# Side-chain replacements in a minibinder against a GAF domain-containing protein

Target, a GAF domain-containing protein from Comamonadaceae: MRNVLHDLRKNLNMDVIFFSEIRDGKRMFKHVDTKPGCEVIATGGGSRLEESFCQCVLEGRLPQLVHDAAQHIKRAQLPPTPFPVGAHLSAPIVLTNGQVYGTLCCFSMTADPSLTEKDLKKLECVARVAARRIDDRLSKEREATIAQWQLQPIEEDAAKNWGSKLRRT

Starting minibinder: SSFFRRIMANLSERILERIAEEGGNGEAEDILEFFKYMDDDDDDDYEFLFRLFAYFMRSYLSQ

Every structure and binding effect described here was predicted by computation, not measured.

1. The D30A variant was predicted to bind far better than the starting design. Binder D30 had formed a salt bridge with target R132 and touched R128, whereas alanine sat against target R128 and V129. Binder E33 gained a salt bridge to target R128, though binder G26 lost its backbone hydrogen bond to R132. A small, uncharged side chain probably let binder helix 2 settle more favorably. This variant became the reference, the design on which further replacements were made.

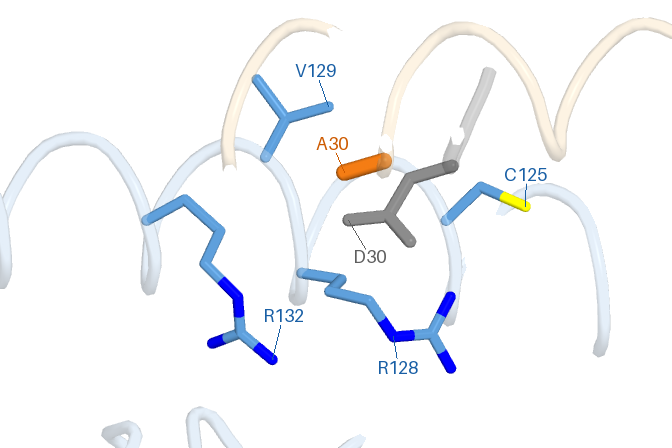
D30A with target C125, R128, V129 and R132, showing the old side chain in gray, the new one in orange and target residues in blue. Dashes in these pictures mark polar contacts in a single prediction; the discussion ignores those that don't recur across predictions.

2. I'd call D45P a heavy loser for predicted binding. Binder D45, in helix 3, had hydrogen-bonded to target N11 and paired with target K122, and the variant could not be placed reliably. Proline can make neither side-chain interaction and may also have disturbed the helix. The reference was kept.

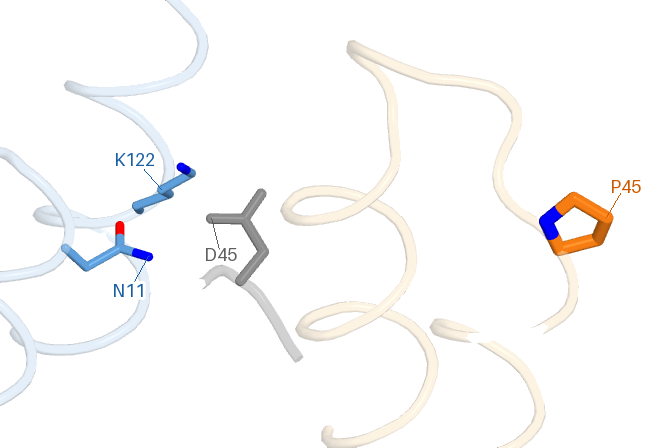
D45P with target N11 and K122, the variant overlaid on the earlier pose.

3. Together, F34L and D39M were expected to weaken the complex greatly. Binder F34, in helix 2, had rested on target K122, while loop residue D39 had only grazed target K118. No dependable bound structure emerged, so the contacts could not show which replacement was responsible. The pair was dropped.

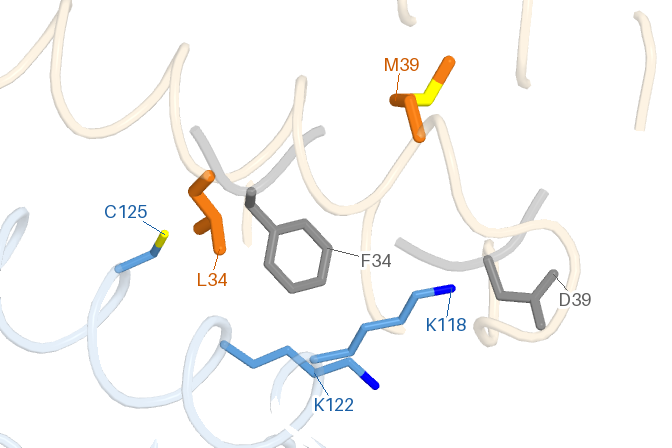
F34L and D39M with target K118, K122 and C125.

4. Once E27D was introduced, the modelled interaction weakened sharply. Binder E27, in helix 2, had lain against target V129 and formed a salt bridge with R133; with aspartate, the binder's placement became uncertain. Aspartate keeps the charge but is one carbon shorter, which suggests that reach mattered here. E27 stayed.

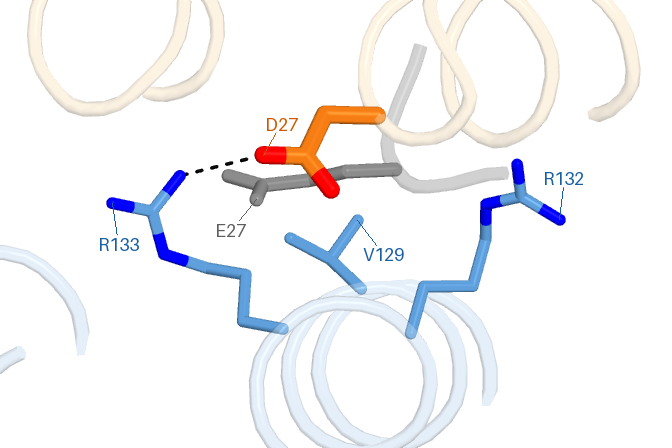
E27D with target V129, R132 and R133.

5. Against the target, Y37Q made for a far worse predicted binder. Binder Y37, in helix 2, had leaned on target K121 and C125, but glutamine found no lasting partner. Binder D44 and D45 also lost their hydrogen bonds to target N11. The broad ring probably supplied packing that a flexible amide could not, and it was retained.

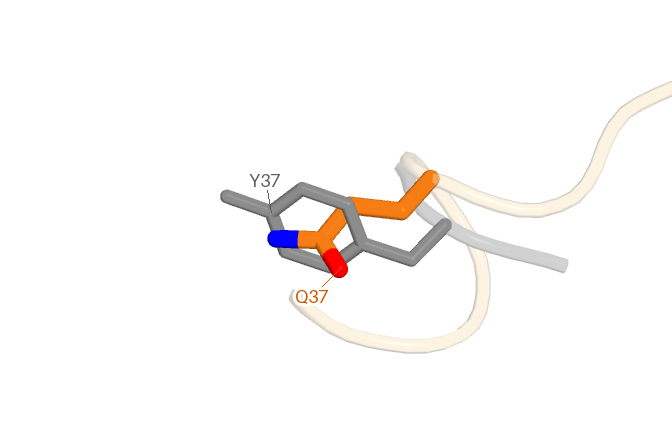
Y37Q, with the earlier binder overlaid on the new pose.

6. The variant with E27Q and Y55M was computed to bind much more weakly than the reference. Binder Q27 touched target R132 and R133 but lacked the charge for the old salt bridge. In helix 3, Y55 had contacted target M1 and V4 and hydrogen-bonded to R133; methionine lay against N3, V4 and D7. Losing these polar links to R133 may explain the decline, though neither replacement was isolated. Both were discarded.

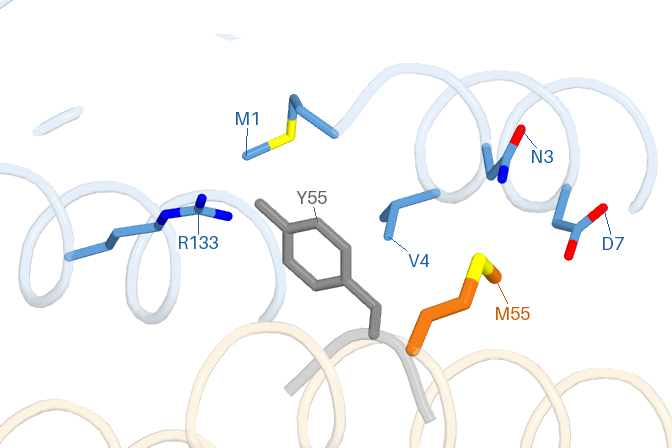
Y55M with target M1, N3, V4, D7 and R133.

7. The Y55N variant was predicted to leave the binder better able to bind. Asparagine preserved the contact with target V4 and the hydrogen bond to R133 while giving up M1, and binder R51 lost its salt bridge to target D7. A compact polar group apparently sufficed at this position, although the contacts do not explain the gain. This became the reference.

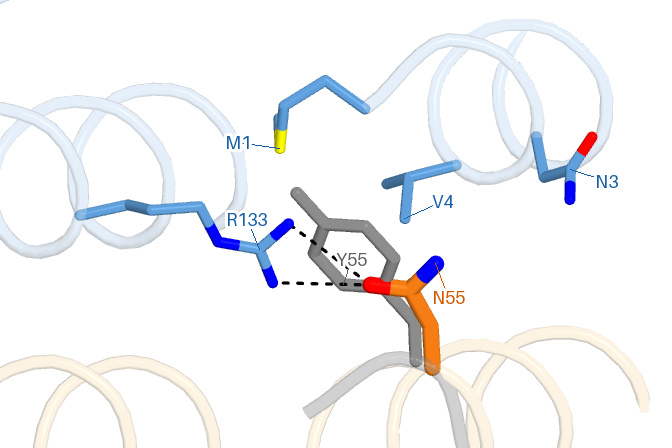
Y55N with target M1, N3, V4 and R133.

8. I'd rate E33D with D45L a large loss for predicted binding. In binder helix 2, the shorter D33 no longer paired with target R128. Binder L45 lay against target K121 and K122, without aspartate's hydrogen bond to N11 or salt bridge to K122. The binder also shifted on the target. Either replacement could have removed a polar anchor, and neither was kept.

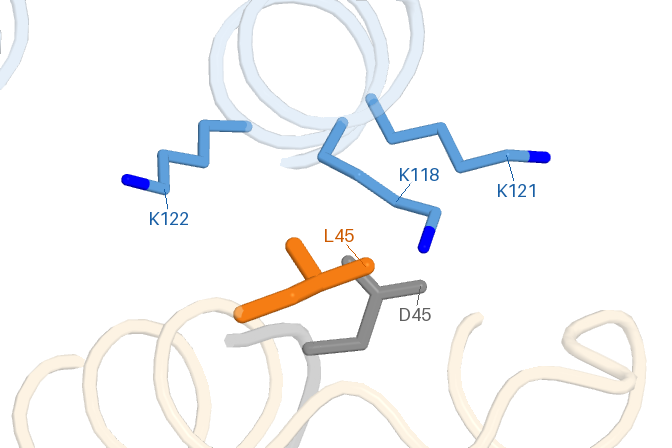
D45L with target K118, K121 and K122, the earlier binder overlaid on the new pose.

9. G26Y and L52F were expected to weaken the complex substantially. In helix 2, binder Y26 pressed against target R132, which glycine had only brushed. In helix 3, F52 added target V129 to leucine's contact with V4. However, binder F48 lost target V4 and V126, and N55 lost its hydrogen bond to target R133. The added bulk may have displaced useful contacts, and the reference stood.

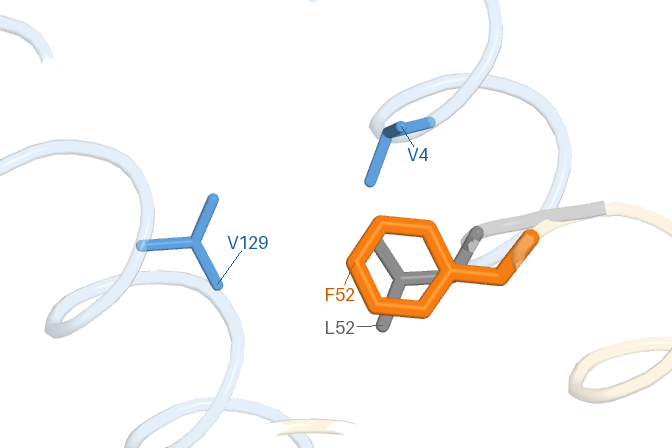
L52F with target V4 and V129.

10. With F56Y in place, the modelled interaction weakened. Both rings at this helix 3 position only skimmed target R133, so the hydroxyl brought no evident benefit. Elsewhere, binder D45 gained a salt bridge to target K118, while binder A30 and F48 lost target V129 and V4, respectively. These mixed changes give no clear cause. F56 remained.

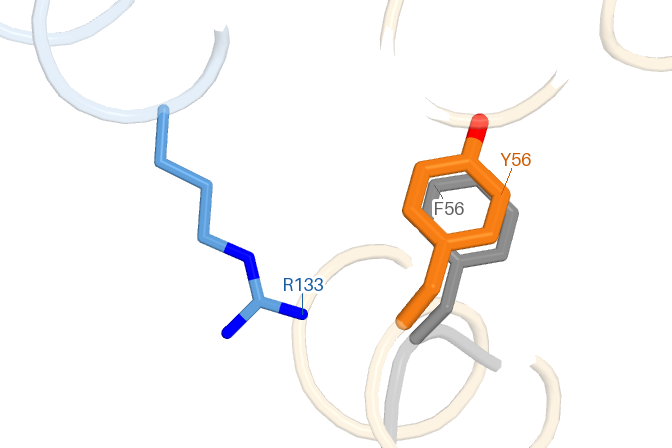
F56Y with target R133.

11. R5L with F34L made for a better predicted binder. Binder position 5, in helix 1, had no persistent target contact before or after. L34 reached target K121, K122 and C125, where phenylalanine had met only K122, and binder I31 regained target V129. Leucine may fit better along the lysines' hydrocarbon stems, but the credit cannot be divided between the replacements. Both entered the reference. The contrast with variant 3 casts suspicion on D39M without proving it harmful.

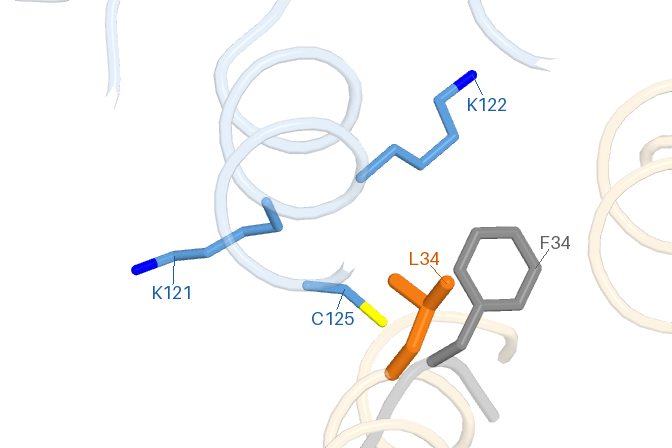
F34L with target K121, K122 and C125.

12. The variant carrying L11A and M38L was computed to bind more strongly than the reference. Binder position 11, in helix 1, held no stable target contact with either side chain. In the loop after helix 2, L38 kept methionine's contact with target K118 and added K122. That extra packing is a plausible contributor, although an indirect effect of L11A cannot be excluded. Both were carried forward.

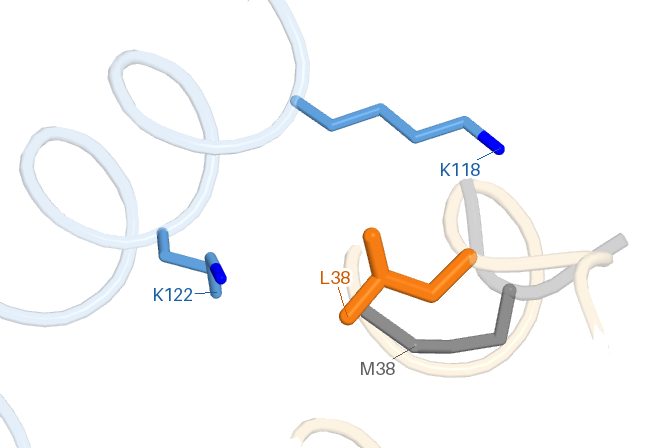
M38L with target K118 and K122.

13. L34T with D44N was predicted to leave the binder less able to bind. Binder T34 retained target C125 but lost K121 and K122. In helix 3, N44 made the same backbone hydrogen bond to target N11 as aspartate had. The contacts point toward lost packing at position 34, though removing a charge at 44 could also have mattered. The reference was unchanged.

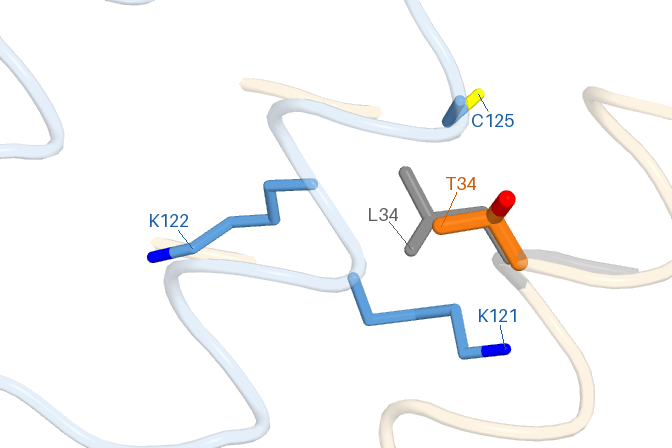
L34T with target K121, K122 and C125.

14. I'd call A30Y a loser for predicted binding. The binder's tyrosine kept alanine's contact with target R128 and added R132, so touching more of the target did not help. Taken with variant 1, this suggests that the position suited a small side chain. A30 stayed.

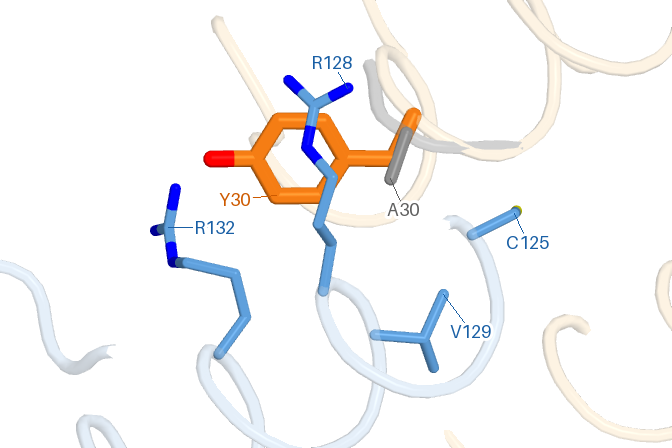
A30Y with target C125, R128, V129 and R132.

15. L34V was expected to weaken the complex greatly. Like threonine, valine touched target C125 but missed K121 and K122. Binder L38 also lost target K118, and F48 lost target K122. Valine is nonpolar, so the shortcoming it shares with threonine was probably shape: both are short and branch next to the backbone. L34 was retained.

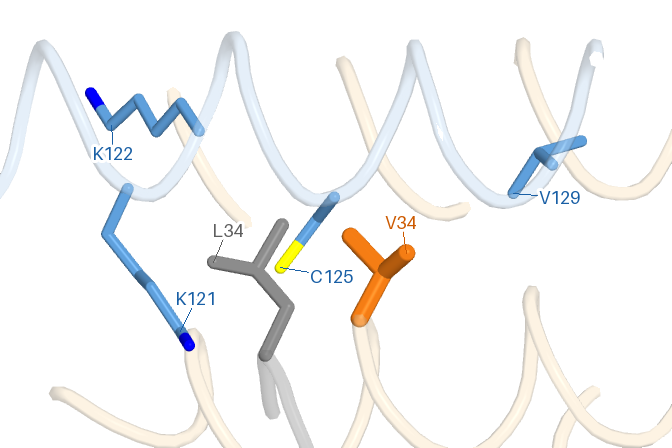
L34V with target K121, K122, C125 and V129.

16. Once R51Y was introduced, the computed interaction weakened. Arginine and tyrosine at this binder helix 3 position both rested against target D7, so the contacts do not account for the result. A positive charge near that aspartate may have helped even without a salt bridge. The replacement was dropped.

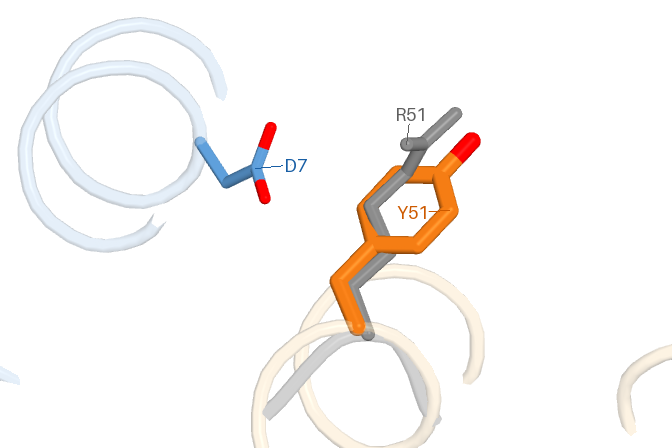
R51Y with target D7.

17. Against the target, R51N with F56E made for a far worse predicted binder. Binder N51 scarcely reached target D7, on which arginine had rested. E56 formed a salt bridge with target R133, which phenylalanine had only brushed, but binder E27 lost its own bridge to that arginine. The new charge pair seems to have displaced an existing one, though either replacement could have caused the decline. Neither was adopted.

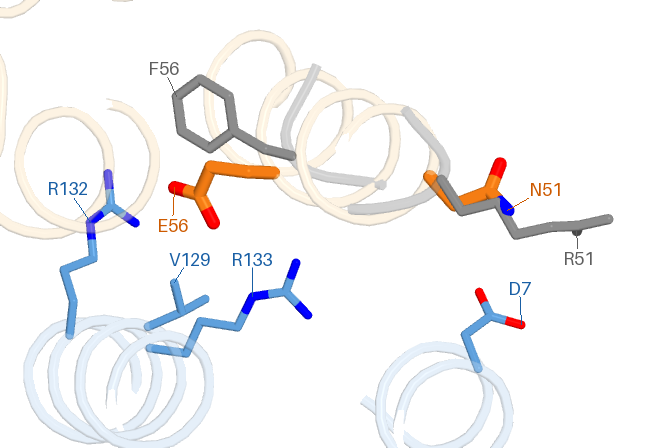
F56E and R51N with target D7, V129, R132 and R133.

18. The variant with A30D and D45W was modelled as binding much more weakly than the reference. Binder position 30 left target R128 for V129 and a salt bridge with R133. W45 lay on target K122 and C125, without aspartate's polar links to N11 and K122. The binder shifted, and its L38 and D44 lost their target contacts. The new interactions apparently could not compensate, and the reference stood.

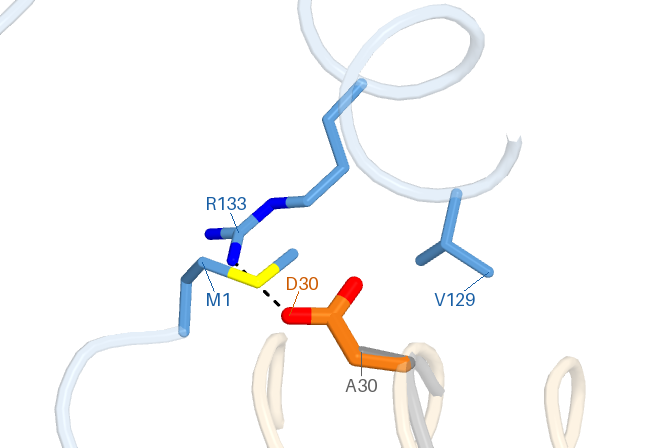
A30D with target M1, V129 and R133, the earlier binder overlaid on the new pose.

19. E33K with D44I was predicted to leave the binder far less able to bind. Binder E33 had paired with target R128, and the backbone of D44 had hydrogen-bonded to target N11; neither new residue kept a lasting contact. Lysine may have been repelled by the arginine, and isoleucine may have moved the backbone, but their effects were not separated. Both were discarded.

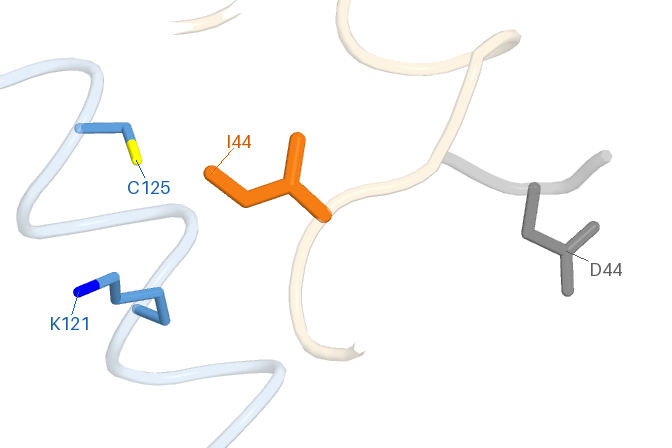
D44I with target K121 and C125, the earlier binder overlaid on the new pose.

The best design overall was variant 12, carrying R5L, L11A, D30A, F34L, M38L and Y55N. It was predicted to bind far better than the starting design, and its interface was modelled with confidence.

Final minibinder: SSFFLRIMANASERILERIAEEGGNGEAEAILELFKYLDDDDDDDYEFLFRLFANFMRSYLSQ

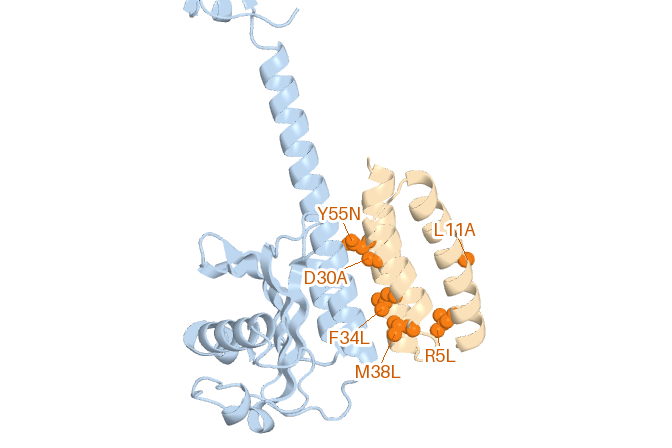
The final complex, with the target in pale blue, the binder in pale orange and side chains that differ from the start as orange spheres.

Against this target's lysine- and arginine-rich helical surface, the predictions favor close nonpolar packing bordered by acidic side chains. On the binder, that means a small alanine at 30 against target R128, leucine at 34 across target K121, K122 and C125, and tyrosine at 37 against target K118 and K121. Leucine at 38 also appears suitable, though it arrived with another replacement. Binder I31 covers target V129, L52 covers target V4, and F48 lies across target D7, L8, N11 and K122, but none was varied alone.

The favored polar links run from binder E27 to target R133, E33 to target R128, D45 to target N11 and K122, and the D44 backbone to target N11. Binder D40 also pairs with target K118 in the final model. A compact hydrogen-bonding asparagine suits binder position 55, with arginine preferred at 51 and phenylalanine at 56.

The predictions disfavor shortening binder E27, putting a bulky or acidic residue at 30, using short branched residues at 34, exchanging the ring at 37 for glutamine, or placing proline at 45. Paired replacements also caution against adding bulk at 26 and 52 or giving up the acids at 33, 44 and 45, even when new contacts appear in exchange.